The target is vacuolar protein-sorting-associated protein 25 from Chytridiomycetes.

Target sequence: MAAFAYPAIHDFPPFYTQQPNVDTWRKQRQLWCDLVLSYYRANKLTVLDVNEALTSGKSGLFVNATIKRSLPRETVHAVIEELVRMGNAEWEGPSNQRAIIYWRRLEEWASMIWQWAFNTGQTNSICTLYEIAHGDATTTQEFHALDEFVVRKALLVLVKQGKAQMFSGTSDSDLGVKFFLT

Starting minibinder sequence: MSEEFSEEARRILREMFGDDLSEEDFESALRAAEDEDIEALKEIFPNQSEEELRALIEWYRAKREELQ

The predicted pose of the binder on its target:
């Protein structure tokens, strides 16, 4: 796992104080969002636990011990809420404690899965969610070994678009998927 | 000489505050940081604590030393 190179602004003390000017806050918030996505993509992470992220020993993303700054919890929540609006995150459960970070948006994952199905001729067969995420046919795809619930969410995007249909299985991993490639 | 602010410090300040500060206030912030003028910084950043403004001065000094 390669070390993540933080941008220079991560060492800038005012970056850790939510700015009262609306336009400055919008820019600051976007810079934080971009940083979160870059960090999660670089480390292949998907779950952001707010409490764990704010301990000095965990990630260093929101806590910079060198300059003795930490992003306030309420500001972390505001950044995650913006990622949700961007389609790059969602809260896991009602407590706003854990968020799933989609460092590649669900629509992008959906497009990649659909393109794989198209390129491999999956028009008349039913795949399982397990086969899409972990099967031998997807070992070269970026979505291979992605968390199954992320794959499921991406498949639901295709269903909403009329490009796939899902069928009940005995478990979520056994959910069947039929692609409509025309 | 007085016009040779750290290019990186200027870039970072503009990246975060460019939409908030007038060009006059932006240049005043750089000059206040260079002069370590905490009272001038308080006028430009009235919602920042004195502790945070002193950290900004320290940060700017570190960036200036990278120029030498």
């Amino acid at each position: 796992m390669a070390a993540f190179a933080y941008p220079a602004i991560h060492d800038f003390p005012p970056f850790y104080t939510q700015q009262p000017n609306v336009d400055t806050w919008r820019k600051q918030r976007q810079l934080w969002c971009d940083l979160v996505l870059s960090y999660y993509r670089a480390n292949k992470l998907t779950v952001l636990d707010v409490n764990e992220a704010l301990t000095s020993g965990k990630s260093g993303l929101f806590v910079n011990a060198t300059i003795k700054r930490s992003l306030p919890r309420e500001t972390v929540h505001a950044v995650i809420e913006e990622l949700v609006r961007m389609g790059n995150a969602e809260w896991e459960g009602p407590s706003n404690q854990r968020a799933i970070i989609y460092w590649r948006r669900l629509e992008e994952w959906a497009s990649m899965i659909w393109q794989w199905a198209f390129n491999t001729g999956q028009t008349n067969s039913i795949c399982t969610l397990y086969e899409i995420a972990h099967g031998d046919a997807t070992t070269t795809q970026e979505f291979h070994a992605l968390d199954e619930f992320v794959v499921r969410k991406a498949l639901l995007v295709l269903v909403k678009q009329g490009k796939a249909q899902m069928f009940s299985g005995t478990s979520d991993s056994d959910l069947g998927v039929k692609f409509f490639l025309t | 000489m007085s016009e040779e602010f750290s290019e990186e410090a200027r870039r970072i300040l503009r990246e975060m505050f460019g939409d908030d500060l007038s060009e006059e206030d932006f240049e005043s912030a750089l000059r206040a940081a260079e002069d370590e003028d905490i009272e001038a910084l308080k006028e430009i950043f009235p919602n920042q604590s004195e502790e945070e403004l002193r950290a900004l001065i320290e940060w700017y000094r570190a960036k200036r030393e990278e120029l030498q």

All structures and binding effects described here are computational predictions, not measurements.

## Variant 1

What does M16F, in the binder's first helix, do to binding?

It is predicted to strengthen binding. The methionine lies against target I9, F12, P14, F15, Q19 and Q28, and phenylalanine keeps these neighbours while also reaching T24. A broad, rigid ring probably fills this largely nonpolar site more fully. M16F enters the parent sequence, the best design so far.

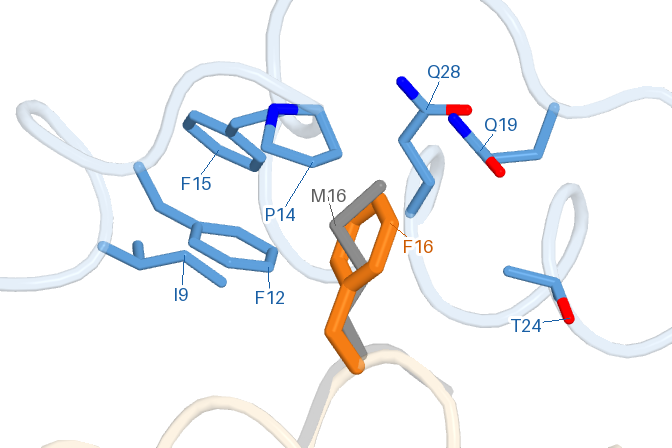
M16F beside target I9, F12, P14, F15, Q19, T24 and Q28, with the old side chain gray, the new one orange and target residues blue, as in all close-ups. These views use one predicted model apiece and draw its polar contacts as dashes; the discussion ignores those that don't recur across predictions.

## Variant 2

How does the binder fare with I12G, D20T and A55V together?

This combination is predicted to weaken binding greatly, and the complex cannot be modelled reliably. In the parent, I12 touches target A8 and F12, D20 touches N21 and hydrogen-bonds to T24, and A55 meets P13. Glycine removes a nonpolar side chain and may loosen the helix, but no single change can be blamed.

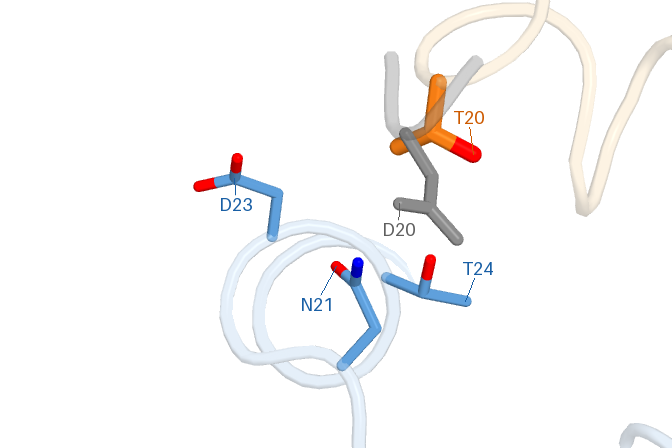
D20T with target N21, D23 and T24.

## Variant 3

What follows from shortening a first-helix side chain with I12V?

The change is predicted to weaken binding. Valine still meets target A8 and F12 and adds I9, so the contacts do not explain the decline. The parent keeps I12.

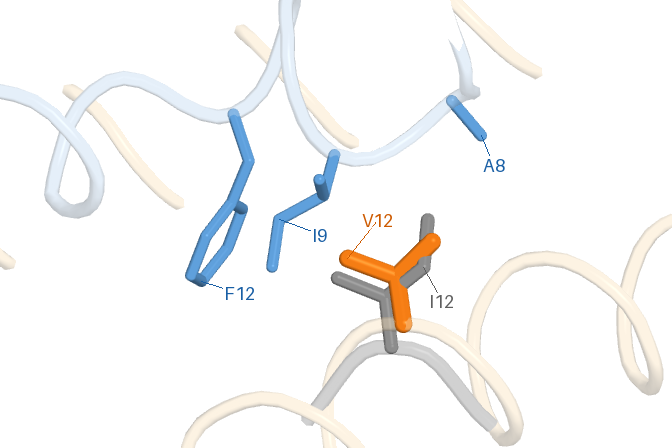
I12V with target A8, I9 and F12.

## Variant 4

What happens when E8L, F16M and Q48E are combined?

Predicted binding weakens sharply, leaving no dependable placement for the binder. E8 only grazes target A8 in the parent. F16M undoes the earlier gain, while Q48E puts a charge on a loop residue that hydrogen-bonds to target Q19. Since the starting design binds with methionine in the model, that reversal is unlikely to be the whole explanation.

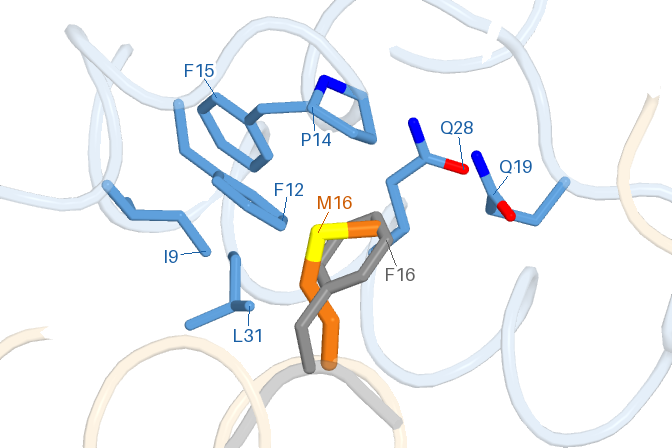
F16M with target I9, F12, P14, F15, Q19, Q28 and L31.

## Variant 5

How do I12L, F16Y and E52L affect the interface?

Together they are predicted to weaken binding substantially. Y16 gains hydrogen bonds to target Q28 and the backbone of P14, but both it and binder F17 lose T24. L12 trades target F12 for I9. In the fourth helix, L52 touches target P14 and T17 but cannot make glutamate's hydrogen bond to T17 or salt bridge with R69. The new bonds apparently fail to offset these losses, and none of the changes is kept.

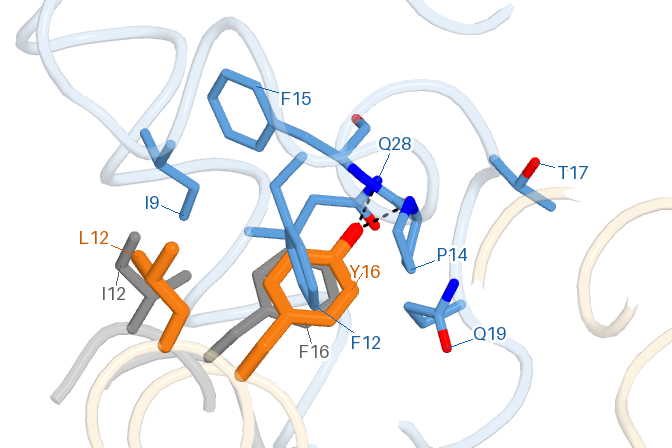
F16Y and I12L with target I9, F12, P14, F15, T17, Q19 and Q28.

## Variant 6

What is the effect of E8D, R11L and L56P?

A large weakening of binding is predicted, with the binder's position left uncertain. All the original residues make only glancing contact, E8 and R11 with target A8 and L56 with P14. Proline disrupts helical hydrogen bonding, so distortion of the fourth helix is a plausible, though unisolated, cause.

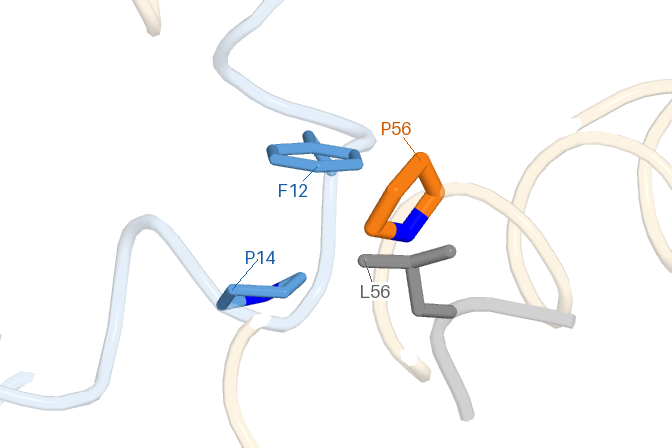
L56P with target F12 and P14.

## Variant 7

How does A55E, in the fourth helix, alter binding?

It is predicted to weaken binding markedly. Glutamate retains alanine's contact with target P13 and forms a salt bridge with R69. However, binder E52 loses its hydrogen bond to target T17, and F16 loses T24. The longer side chain may unsettle its neighbours at a cost the salt bridge cannot repay. A55 stays.

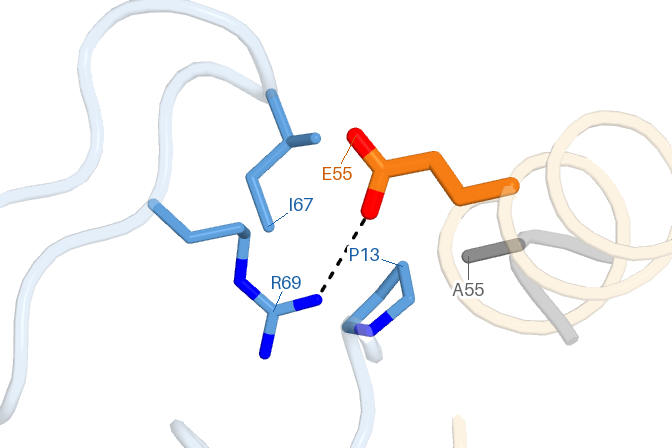
A55E with target P13, I67 and R69.

## Variant 8

What does placing an aromatic residue in the first helix through I12W do?

Binding is predicted to weaken severely, and no trustworthy complex emerges. The space that isoleucine occupies beside target A8 and F12 is probably unsuited to tryptophan's bulky rings. The parent is unchanged.

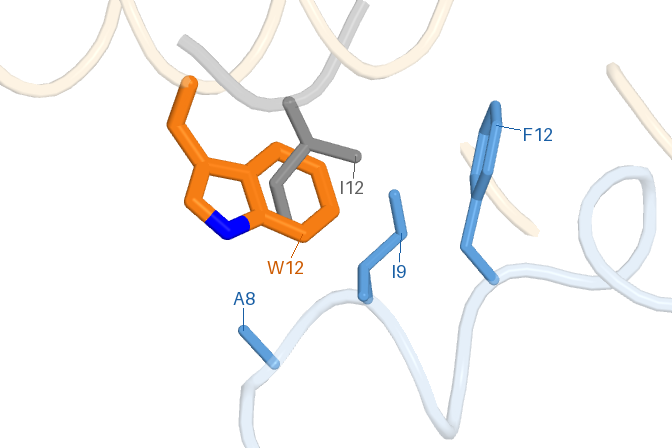
I12W, with the variant laid onto the earlier design's pose, beside target A8, I9 and F12.

## Variant 9

Does the swap between isomers in L56I matter?

Yes, it is predicted to strengthen binding. Leucine merely brushes target P14, whereas isoleucine rests against it. Branching closer to the backbone seems to put nonpolar surface where the proline ring can meet it. L56I joins M16F in the parent sequence.

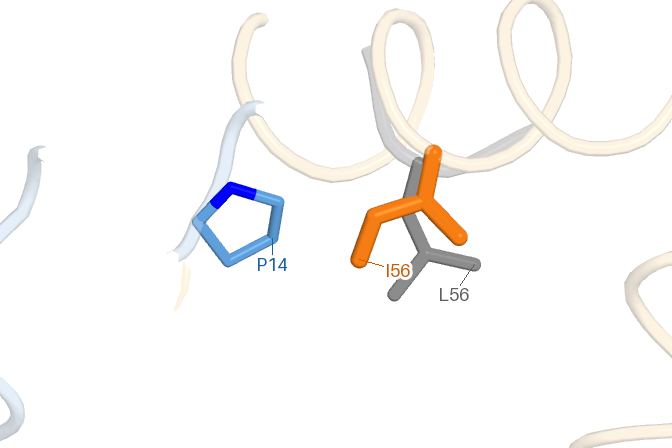
L56I with target P14.

## Variant 10

What comes of making I12H, E52D and A55I at once?

The set is predicted to weaken binding greatly, and the binding arrangement becomes uncertain. Histidine brings a polar ring toward target A8 and F12, aspartate shortens the partner of T17 and R69, and isoleucine adds bulk beside P13. Their individual effects cannot be separated here.

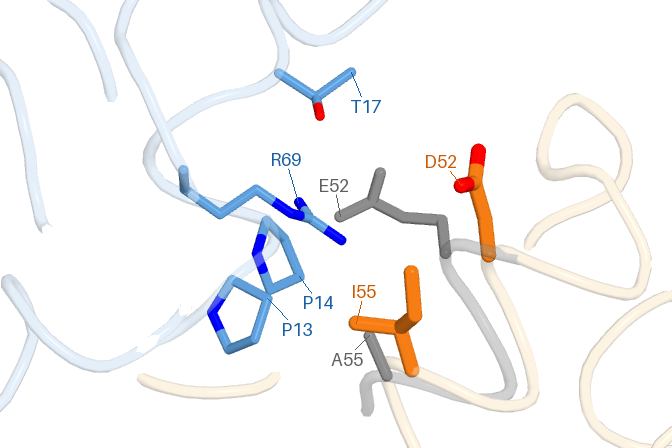
E52D and A55I, with the variant laid onto the earlier design's pose, beside target P13, P14, T17 and R69.

## Variant 11

How does the parent respond to E15I, F17Y and E52D?

These changes are predicted to strengthen binding. I15 keeps the contact with target L31, now as a nonpolar partner. Y17 retains target F12 and T24 but leaves P14. D52 preserves the salt bridge with R69 and the hydrogen bond to T17, and also nestles against T17. Elsewhere, binder I56 gains target F12, while D20 loses its hydrogen bond to T24. The credit belongs to the set, which passes whole into the parent sequence.

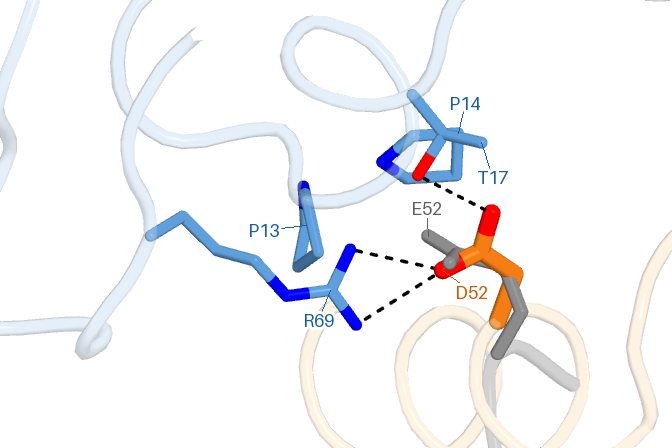
E52D with target P13, P14, T17 and R69.

## Variant 12

What does a positive charge in the fourth helix, from A55K, do?

It is predicted to weaken binding considerably. Lysine loses target P13 and sits near the like charge of R69. Binder D52 loses its hydrogen bond to target T17 and D20 its close fit with N21, although D19 gains a salt bridge with target K27. Repulsion may contribute, but glutamate also fares badly here, suggesting that the site suits a small, uncharged residue. Alanine remains.

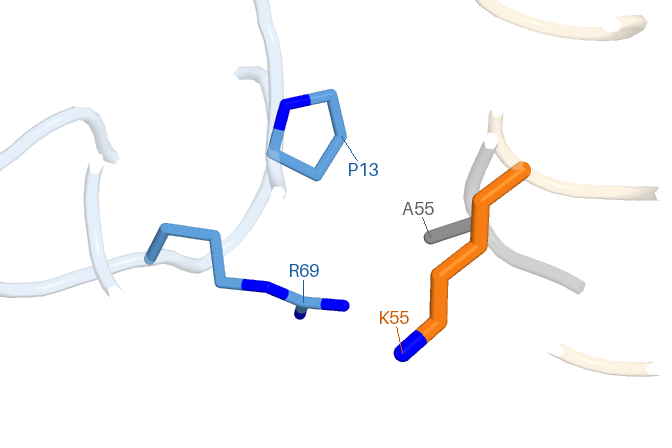
A55K with target P13 and R69.

## Variant 13

How does exchanging aromatic residues with W59F affect the fourth helix's grip?

The exchange is predicted to weaken binding. Phenylalanine still touches target F12 and P13 and adds D11, so no lost partner accounts for the result. Tryptophan's larger face may cover this nonpolar patch better, and it is retained.

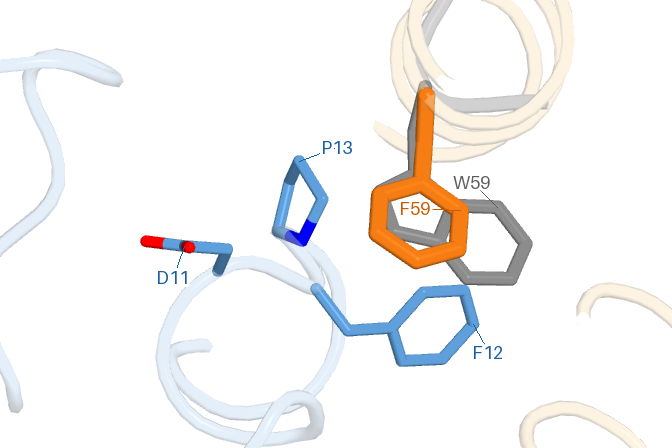
W59F with target D11, F12 and P13.

## Variant 14

What does I15V do in the first helix?

Predicted binding is essentially unchanged. Valine touches target L31 just as isoleucine does, suggesting that the extra carbon adds little. With no gain, the parent keeps I15.

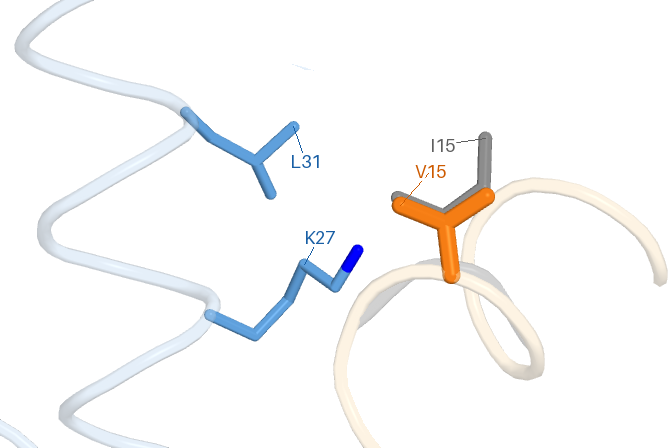
I15V with target K27 and L31.

## Variant 15

What happens when F16T puts a small polar residue in the first helix?

The change is predicted to weaken binding drastically. Threonine keeps only target F12, giving up I9, P14, F15, Q19, T24 and Q28. Binder Y17 also loses target T24, loop residue N47 loses P20, and D20 ends up near the like charge of target D23. The phenylalanine appears to anchor the surrounding interface, and it stays.

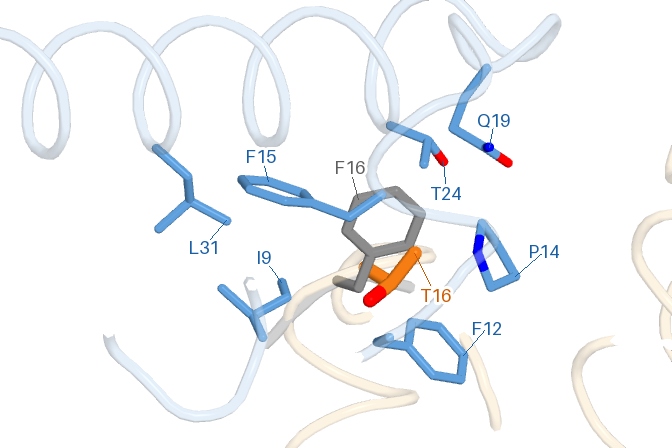
F16T with target I9, F12, P14, F15, Q19, T24 and L31.

## Variant 16

How does I12V fare in the current parent sequence?

This time predicted binding stays about level. Both side chains touch target A8, I9 and F12. The same change is unfavorable in variant 3, so its cost seems to depend on the surrounding sequence. I12 is retained.

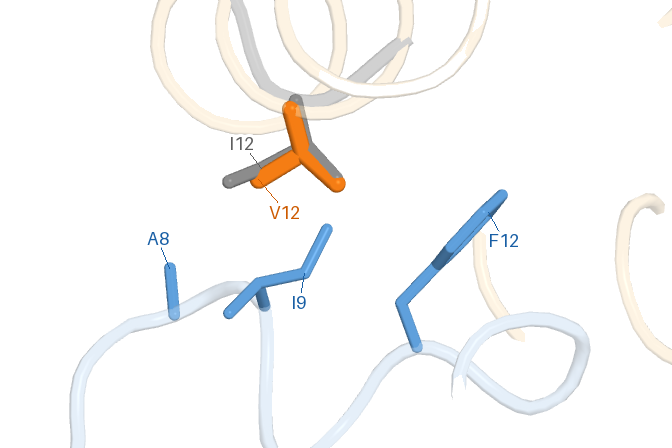
I12V with target A8, I9 and F12.

## Variant 17

What does Q48Y, in a binder loop, do to binding?

A pronounced weakening is predicted. Glutamine hydrogen-bonds to target Q19, whereas tyrosine only skims Q19 and T24. Binder Y17 loses target T24, and D20 loses its hydrogen bond and close contact with N21. The rigid ring probably cannot reproduce the flexible amide's geometry and disturbs this polar region. Q48 remains.

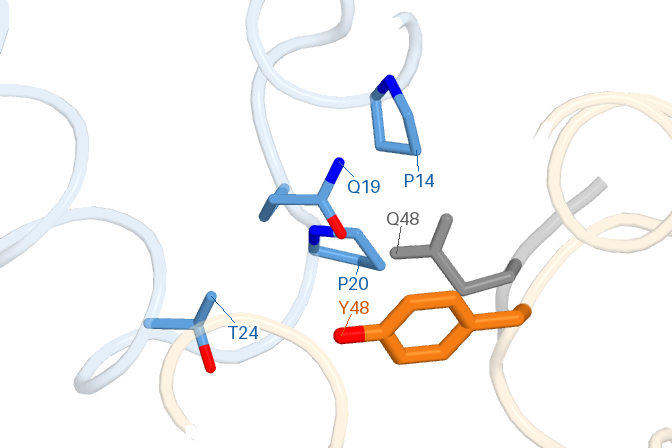
Q48Y with target P14, Q19, P20 and T24.

## Variant 18

What is the effect of removing a hydroxyl group with Y17F?

It is predicted to weaken binding greatly. Tyrosine lies against target F12 and T24, while phenylalanine holds no consistent target contact, and a new salt bridge between binder D19 and target K27 does not compensate. Tyrosine therefore matters in this parent, and it stays. The reason is unclear, since it shows no hydrogen bond to the target and phenylalanine does make contacts in earlier designs.

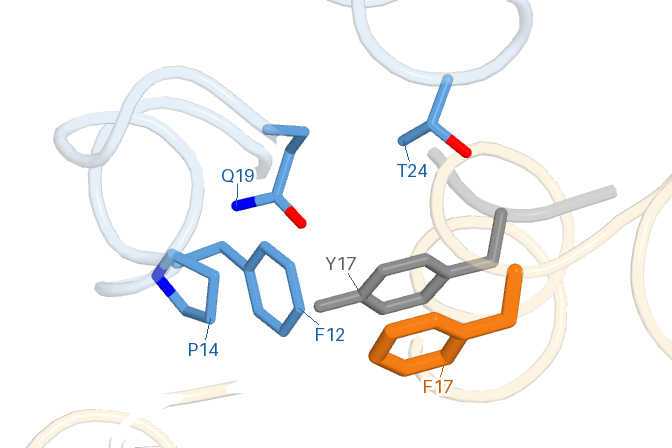
Y17F with target F12, P14, Q19 and T24.

## The final design

The best design is variant 11, which carries E15I, M16F, F17Y, E52D and L56I. It is predicted to bind far more strongly than the starting design, with a confidently modelled interface.

Final sequence: MSEEFSEEARRILRIFYGDDLSEEDFESALRAAEDEDIEALKEIFPNQSEEDLRAIIEWYRAKREELQ

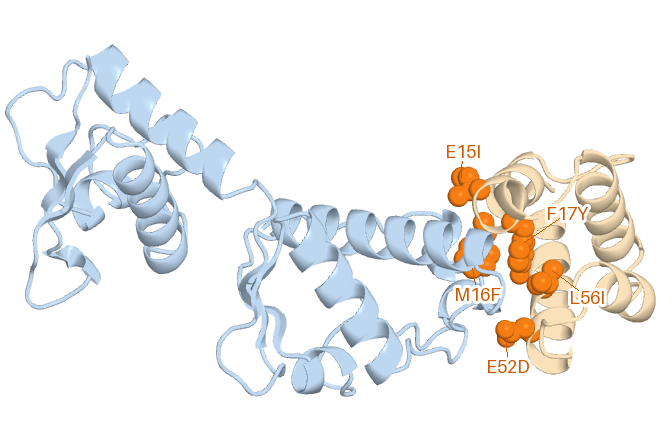
The whole final complex, with the target pale blue, the binder pale orange and the side chains that differ from the start as orange spheres.

## What this target wants

The predictions favor close nonpolar coverage of the target's I9, F12, P13, P14 and F15. Phenylalanine at binder position 16 is the main anchor, supported by tyrosine at 17, isoleucine at 56 and tryptophan at 59, with L13 also meeting target F12. Positions 12 and 15 suit modest branched side chains, either isoleucine or valine in the final background. Position 55 is best left as alanine against target P13.

Around that core, the favored designs keep polar partners: an acid at binder position 52 for target T17 and R69, glutamine at 48 for target Q19, and aspartate at 20 for target N21.

The predictions argue against tryptophan at 12, a small polar residue at 16, a return to phenylalanine at 17, tyrosine at 48, a long side chain of either charge at 55 and a smaller ring at 59. Proline within the fourth helix is also suspect. A new hydrogen bond or salt bridge appears to be a poor trade when it displaces existing contacts.